Scientist: The target is a plasmid stabilization protein from Alphaproteobacteria: MKIVFLEATTRDILWFRYYYRSVFPEGSAKAAAHLKGIQRTLAANPYAGHKSEACENVRELSITRTPFTLIYRVAPTRIEVLRLWDTRQGNGF

The starting design is a 91-residue minibinder: MDREELREIFLGFGEILDVDEEDFLRVGDEYPDVRRVMREALRKIKEGKLTEREADEVLILIFQAVQEVLDGDYEEERKRALRKAEEVINQ

Folding the sequences together gives this model.
Amino acid sequence: MKIVFLEATTRDILWFRYYYRSVFPEGSAKAAAHLKGIQRTLAANPYAGHKSEACENVRELSITRTPFTLIYRVAPTRIEVLRLWDTRQGNGF
Amino acid sequence: MDREELREIFLGFGEILDVDEEDFLRVGDEYPDVRRVMREALRKIKEGKLTEREADEVLILIFQAVQEVLDGDYEEERKRALRKAEEVINQ
Repeated sequence: MKIVFLEATTRDILWFRYYYRSVFPEGSAKAAAHLKGIQRTLAANPYAGHKSEACENVRELSITRTPFTLIYRVAPTRIEVLRLWDTRQGNGF
Repeated sequence: MDREELREIFLGFGEILDVDEEDFLRVGDEYPDVRRVMREALRKIKEGKLTEREADEVLILIFQAVQEVLDGDYEEERKRALRKAEEVINQ
């Protein structure tokens, strides 16, 4: 199943890149690999994340060894990423 | 060439957003509106007229437009992302 990062994630992706470029550069290569790997996990198993208590039809899957969580939904033909959210910046969503 | 420069600039985002490099380039070949914005972005980046943040934002928006094409050509979503990229390019 295809994964699409919706427009709302633009600022989240900018933060992700800034964080691993300027704040924690030592983790950059591993974080990129983990983000890529979790996308492939979701493509193979769209329901791998747990259900969000905040919103119906929204799921959350933490990116291993990072402070980031994918917040997404399973649409009929694709997975839609709603947020790439940093759990240490506060509770978004 | 232009393709090699596009490849080099976009490689980092392809790893983050898991967009196949060849699919990215093919969308640029097949969609004139996407190709035009890719070229405008590359020109501004090479001229040093975009900050690092602005360049990242433009490239993310172009990648989002490419994703909308690859997932069945969501035309309105593609055009919206490209318009926002152009706004950053032109200020």

Where do they meet?

Colleague: Binder helix 4 lies across target Val4, Thr10, Ile13 and Leu14, with acidic residues reaching target Arg17, Arg21 and Arg78. A binder loop meets target Lys36, Gln39 and Arg40. All structures and binding outcomes here are computed, not measured.

Scientist: What happens with p.Glu52Phe and p.Glu57Ile in the binder?

Colleague: Glu52 forms a salt bridge with target Arg21, and Glu57 rests against target Leu14. The pair is expected to hurt. No reliable pose emerges, though losing the charge pairing may contribute.

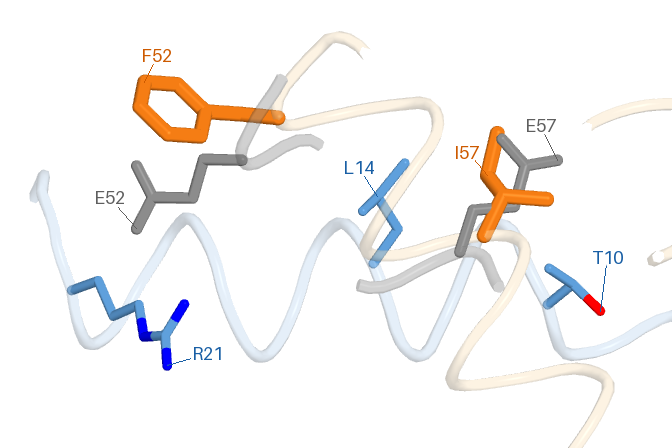
Changes p.Glu52Phe and p.Glu57Ile near target Thr10, Leu14 and Arg21, with old side chains gray, new ones orange and target residues blue. Here and below, any dashes link polar atoms that lie close in one sampled model; only those that persist from model to model count as bonds in the text.

Scientist: And p.Asp18Tyr with p.Lys84Tyr?

Colleague: Loop residue Asp18 touches target Lys36 and pairs with Arg40; Lys84, in helix 5, pairs with target Glu7. This step ranks about level, so the start remains the current lead. Tyr18 meets target Gln39 and Arg40, and Tyr84 target Glu7, so packing may offset the lost salt bridges.

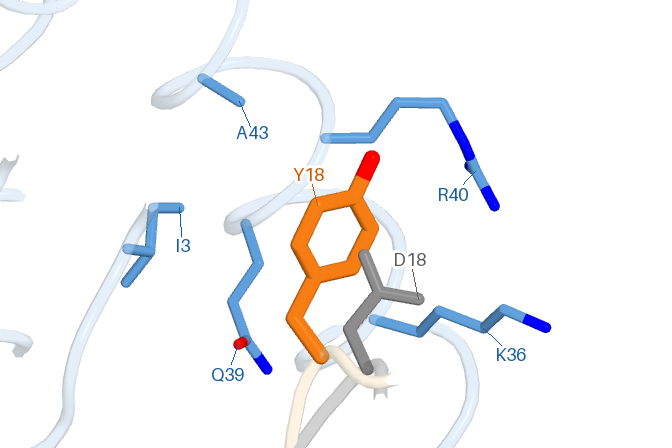
Change p.Asp18Tyr near target Lys36, Gln39 and Arg40.

Scientist: What about p.Ile60Ser?

Colleague: Ile60, in helix 4, sits against target Thr10, Ile13 and Leu14. Serine ranks worse. Its placement is uncertain, but a small polar side chain probably covers this hydrophobic patch poorly.

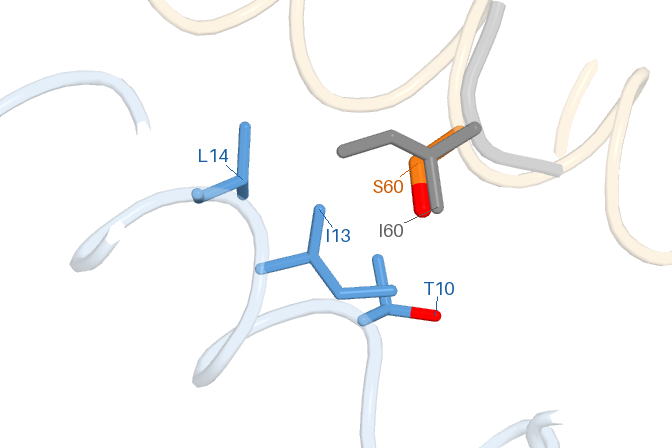
Change p.Ile60Ser, overlaid on the earlier pose, near target Thr10, Ile13 and Leu14.

Scientist: And p.Phe13Gln with p.Ile60Trp?

Colleague: Phe13, in helix 1, leans on target Arg17, while Ile60 covers that same patch. The pair is computed to be neutral and is not kept. Gln13 only grazes Arg17, but Trp60 contacts target Phe5, Thr10 and Ile13, suggesting the patch accepts another hydrophobic shape.

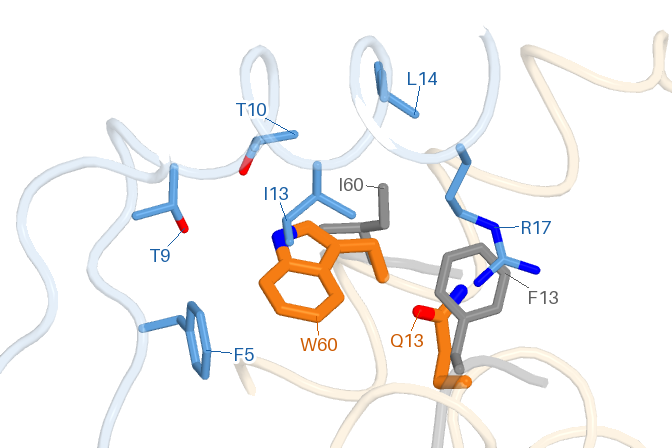
Changes p.Phe13Gln and p.Ile60Trp near target Phe5, Thr10, Ile13 and Arg17.

Scientist: How do p.Gln64Glu and p.Gln67Ala fare?

Colleague: From helix 4, Gln64 hydrogen-bonds to target Thr10, while Gln67 touches target Val4 and bonds to the Phe5 backbone. Replacing both is computed to be unfavorable. There is no dependable pose, but glutamate gives up a hydrogen-bond donor and alanine gives up reach; either could matter.

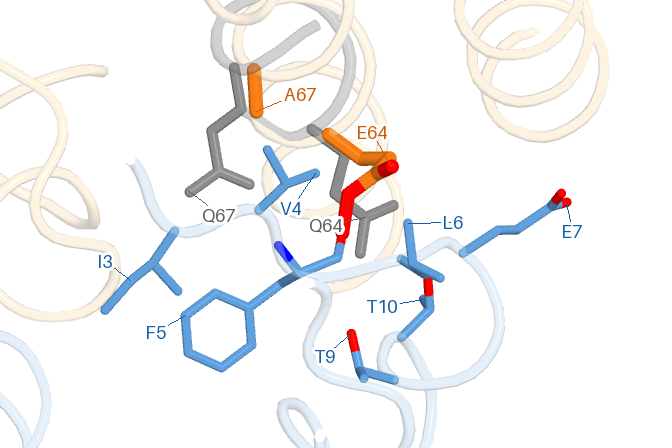
Changes p.Gln64Glu and p.Gln67Ala near target Val4, Phe5 and Thr10.

Scientist: What does p.Phe13Asp do?

Colleague: It removes the ring lying against target Arg17. This ranks far better and becomes the current lead. Asp13 has no stable target contact, but binder Gly14 gains a backbone hydrogen bond to target Arg17, binder Ile16 meets target Ile13, and binder Asp23 pairs with target Lys2. Some packing by binder Asp18 and Asp71 disappears. The benefit seems indirect, perhaps from the neighboring loop resettling.

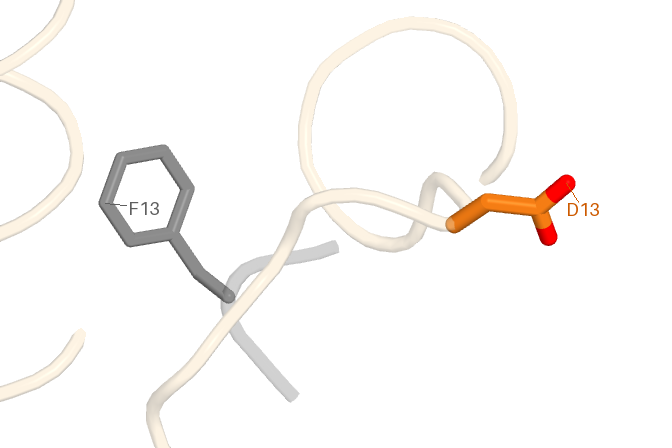
Change p.Phe13Asp, with the old binder overlaid on the new pose and no target residue close enough to draw.

Scientist: And p.Glu15Asp with p.Asp71Ser?

Colleague: Loop residue Glu15 skims target Lys36, and Asp71, in helix 4, touches target Lys2. The ranking is essentially unchanged, so neither is kept. Asp15 forms a salt bridge with Lys36, and Ser71 hydrogen-bonds to target Arg78, but binder Arg80 loses its bridge to target Glu7. Gains and losses may cancel.

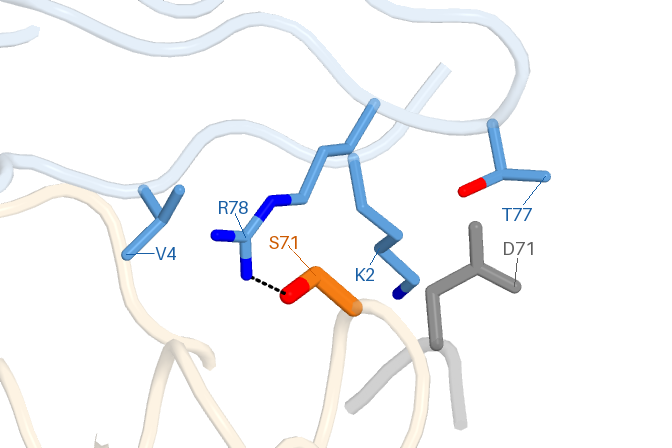
Change p.Asp71Ser near target Lys2, Val4, Thr77 and Arg78.

Scientist: What about p.Tyr74Phe and p.Arg80Lys?

Colleague: Loop residue Tyr74 hydrogen-bonds to target Thr77 and lies against Arg78; Arg80, in helix 5, pairs with target Glu7. This step is expected to hurt greatly. Phe74 keeps the packing but lacks the bonding hydroxyl, and Lys80 makes no lasting contact. Either loss could explain why such similar residues substitute poorly.

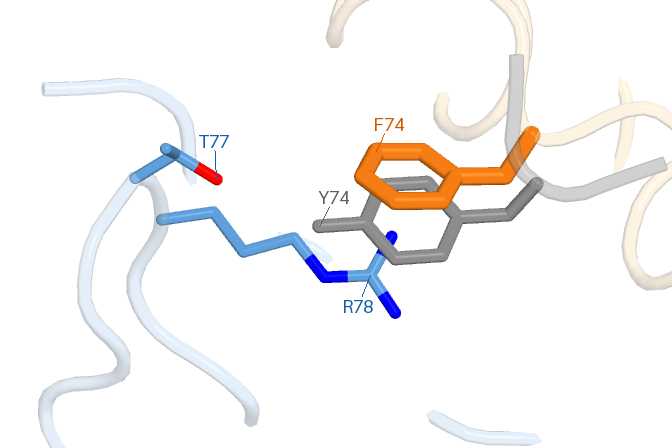
Change p.Tyr74Phe near target Thr77 and Arg78.

Scientist: And p.Glu15Asp alone?

Colleague: Glu15 again only skims target Lys36. Shortening it ranks far worse. Asp15 bridges to Lys36, but binder Asp23 loses target Lys2 and binder Glu68 loses target Val4. The new bridge may come at a cost elsewhere, and serine at 71 apparently compensates in the earlier pairing.

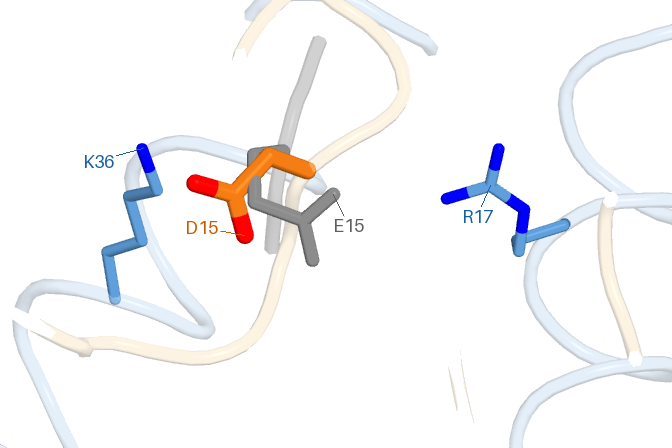
Change p.Glu15Asp near target Arg17 and Lys36.

Scientist: How about p.Glu57Gln with p.Tyr74Arg?

Colleague: Glu57 contacts target Leu14, and Tyr74 contacts target Thr77 and Arg78. The result is computed to be strongly unfavorable. Gln57 keeps its contact, while Arg74 loses the Thr77 hydrogen bond and puts positive charge beside Arg78. Repulsion is plausible, though neither change is isolated.

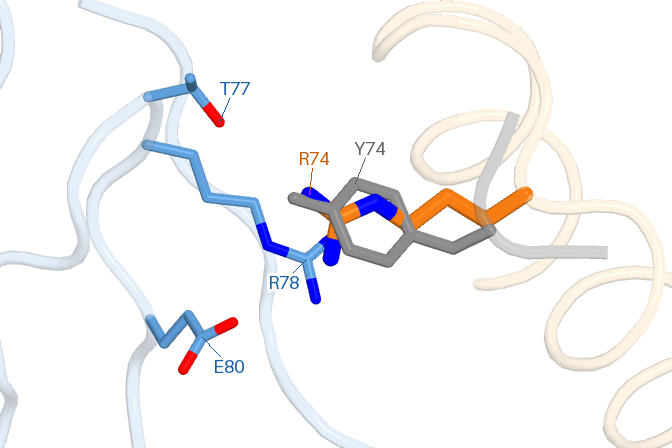
Change p.Tyr74Arg near target Thr77, Arg78 and Glu80.

Scientist: And p.Leu17Phe with p.Gln67His?

Colleague: Loop residue Leu17 nestles against target Phe5 and Ile13; Gln67 touches target Val4 and bonds to the backbone of Ile3 and Phe5. This variant ranks much worse. Phe17 keeps the same partners, but His67 hardly reaches the target strand, so the lost hydrogen bonds may contribute.

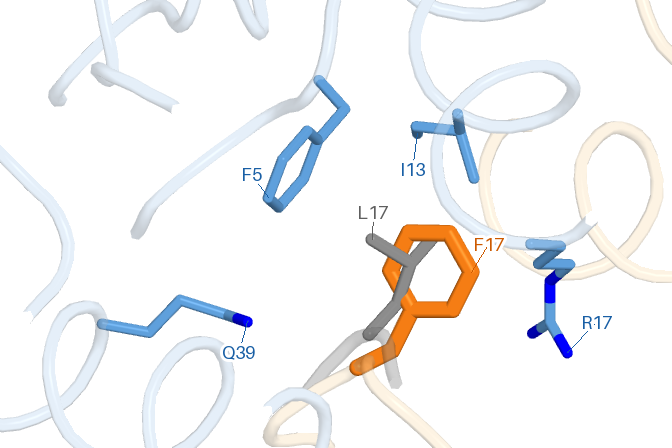
Change p.Leu17Phe near target Phe5, Ile13, Arg17 and Gln39.

Scientist: What comes of p.Glu68Gln and p.Asp71Ser?

Colleague: In helix 4, Glu68 touches target Val4 and forms a salt bridge with Arg78, while Asp71 touches target Lys2. The pair is expected to help and joins the current lead. Gln68 retains Val4, and both new residues hydrogen-bond to Arg78. Neutral polar partners seem to suit this arginine.

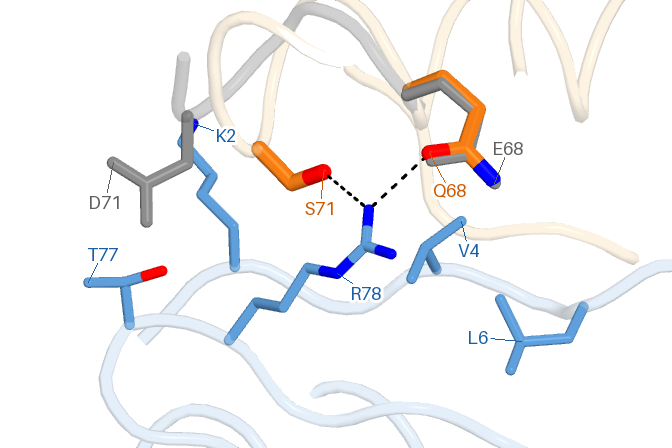
Changes p.Glu68Gln and p.Asp71Ser near target Lys2, Val4 and Arg78.

Scientist: And p.Leu11Lys with p.Tyr74Glu?

Colleague: Leu11, in helix 1, has no consistent target contact; Tyr74 rests on target Arg78. Together they are computed to be unfavorable. Lys11 finds no partner either, and Glu74 merely brushes Arg78. Opposite charge may not replace the ring's packing, although Lys11 could also disturb the binder's fold.

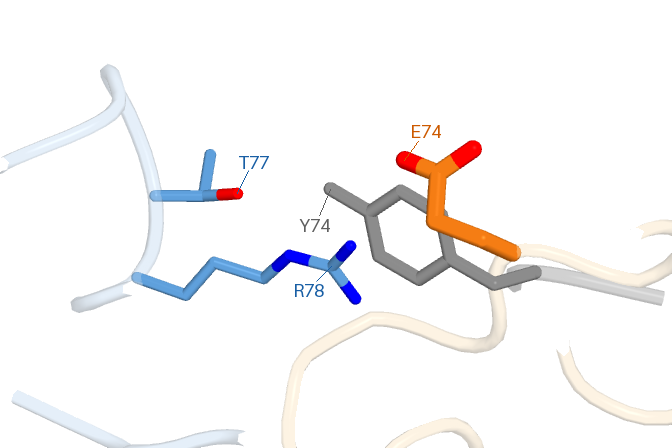
Change p.Tyr74Glu near target Thr77 and Arg78.

Scientist: What about p.Asp23Trp and p.Ser71Glu?

Colleague: Asp23, in helix 2, now only grazes target Lys2, while Ser71 bonds to target Arg78. This step ranks far worse. Neither replacement holds a target contact, and binder Gln68 loses target Val4. Losing serine's close fit against Arg78 may be part of the cost.

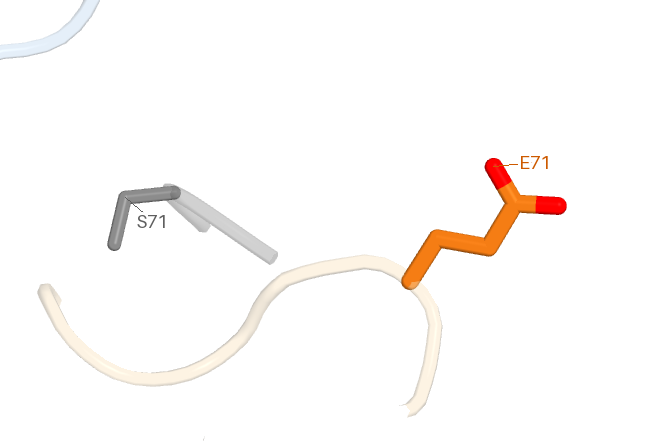
Change p.Ser71Glu, with the old binder overlaid on the new pose and no target residue within drawing range.

Scientist: And p.Asp13Phe with p.Gln67Met?

Colleague: Asp13 lacks a steady partner; Gln67 touches target Val4 and bonds to the Phe5 backbone. The combination is computed to be favorable and becomes the current lead. Phe13 lies against target Ile13 and Arg17, and Met67 against Val4 and Phe5. Binder Gly12 and Gly14 gain backbone hydrogen bonds to target Arg17 and Lys36, respectively. Added hydrophobic packing may outweigh glutamine's lost bond, and the preference at 13 may depend on the surrounding sequence.

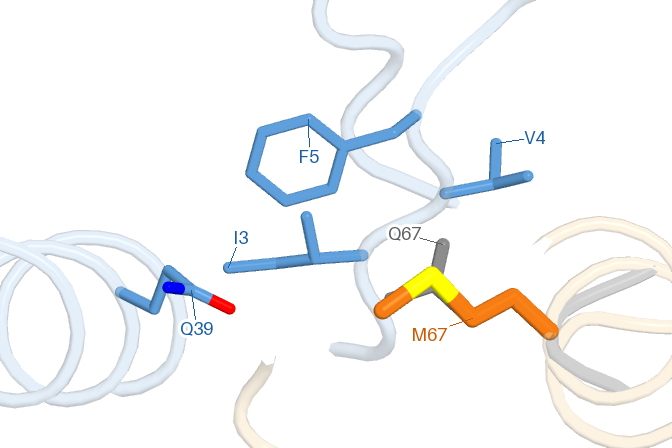
Change p.Gln67Met near target Ile3, Val4, Phe5 and Gln39.

Scientist: How do p.Asp18Thr and p.Lys84Thr compare?

Colleague: Asp18 contacts target Lys36 and Gln39 and pairs with Arg40; Lys84 pairs with target Glu7. The threonines are expected to hurt. Thr18 hydrogen-bonds to Gln39, but Thr84 scarcely reaches Glu7, and both salt bridges vanish. Unlike tyrosine, threonine may be too small to compensate through packing.

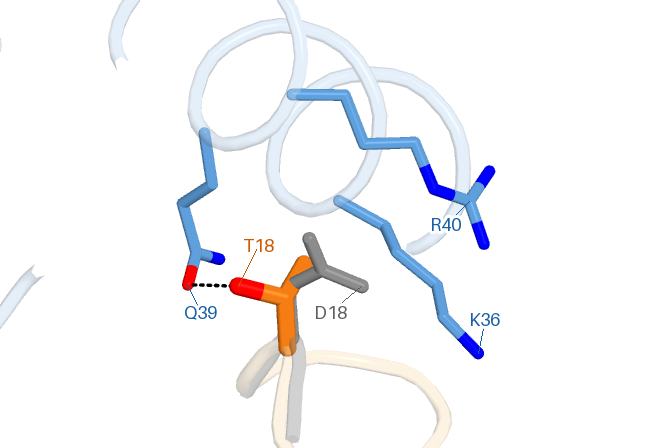
Change p.Asp18Thr near target Lys36, Gln39 and Arg40.

Scientist: And p.Glu15Asp with p.Val34Ile?

Colleague: Glu15 brushes target Ala32 and Lys36, while Val34, in helix 3, has no regular target contact. This ranks better, and both changes enter the current lead. Asp15 now pairs with target Arg17, which binder Asp56 relinquishes, and binder Ile16 gains target Ala32. Ile34 stays off the interface. Asp15's different partner may explain the contrast with its earlier showing, but an internal effect of Ile34 is also possible.

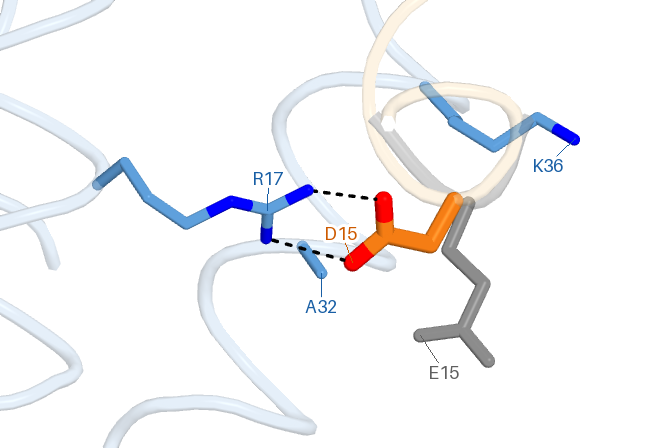
Change p.Glu15Asp near target Arg17, Ala32 and Lys36.

Scientist: What about p.Gln64Met and p.Met67Trp?

Colleague: Gln64 hydrogen-bonds to target Thr9, Thr10 and the backbone of Phe5 and Leu6; Met67 covers target Val4 and Phe5. The pair is computed to be highly unfavorable. Trp67 keeps those partners, while Met64 simply rests against target Phe5 and Glu7. Packing probably cannot replace the polar network, though tryptophan's bulk may also matter.

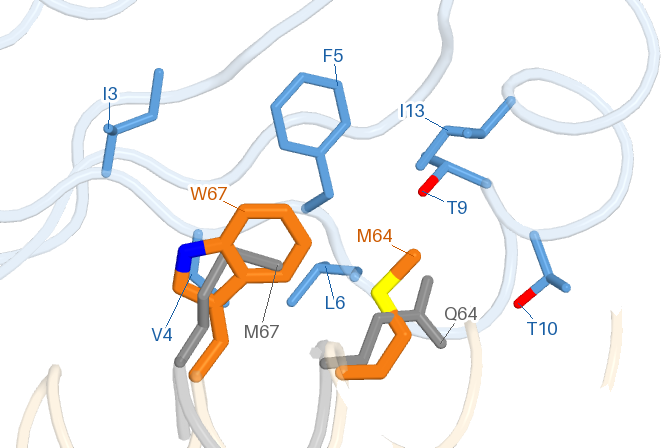
Changes p.Gln64Met and p.Met67Trp near target Val4, Phe5, Leu6, Thr9 and Thr10.

Scientist: And p.Asp15Leu with p.Arg53Ala?

Colleague: Asp15 pairs with target Arg17; Arg53, in helix 4, touches target Leu14 near the like-charged target Arg11. This step ranks worse. Leu15 only skims target Ala32 and Lys36, and Ala53 hardly meets Leu14. Although binder Asp56 regains Arg17, the lost contacts apparently outweigh any relief from repulsion.

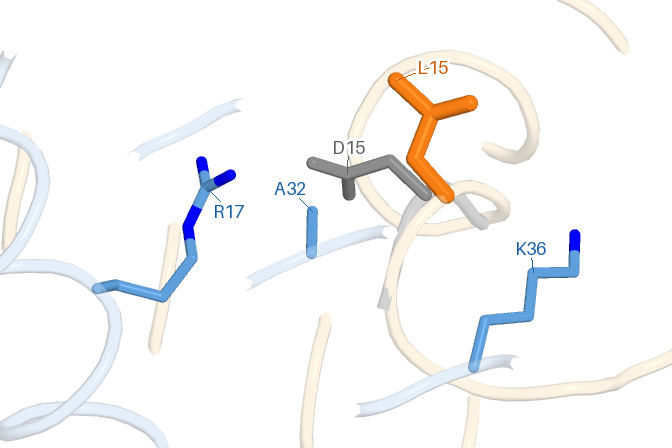
Change p.Asp15Leu near target Arg17, Ala32 and Lys36.

Scientist: Which design ranks best overall?

Colleague: The one carrying p.Glu15Asp, p.Val34Ile, p.Gln67Met, p.Glu68Gln and p.Asp71Ser. It ranks far better than the start, with a confidently predicted interface: MDREELREIFLGFGDILDVDEEDFLRVGDEYPDIRRVMREALRKIKEGKLTEREADEVLILIFQAVMQVLSGDYEEERKRALRKAEEVINQ

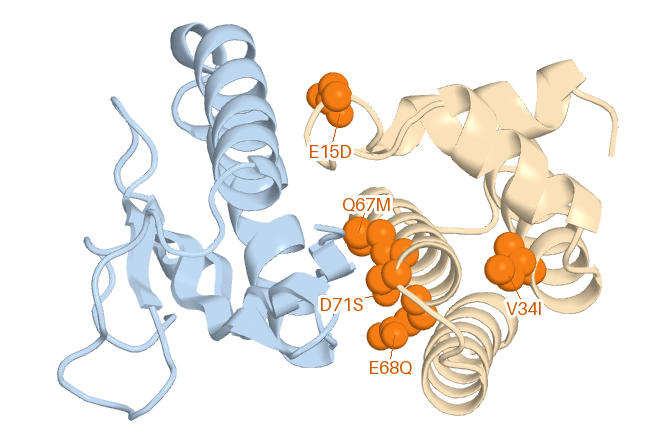
The final complex, with the target pale blue, the binder pale orange and side chains that differ from the start as orange spheres.

Scientist: So what does this target want from a binder?

Colleague: Along binder helix 4, the predictions favor a hydrophobic residue at 60 over target Ile13, glutamine at 64 bonding to the target's backbone and threonines, and methionine at 67 against target Val4 and Phe5. Around target Arg78, they favor neutral hydrogen-bonding residues at 68 and 71, with tyrosine at 74.

They also favor complementary charges: acids at binder 18 and 52 for target Arg40 and Arg21, and binder Arg80 and Lys84 for target Glu7. Binder positions 13 and 15 appear to depend on context, with phenylalanine and aspartate meeting target Arg17 in the best design.

The predictions disfavor serine at 60, and variants that lose the amide at 64, put alanine or histidine at 67, or replace Tyr74. Most of that evidence comes from paired changes, so the individual preferences remain inferences.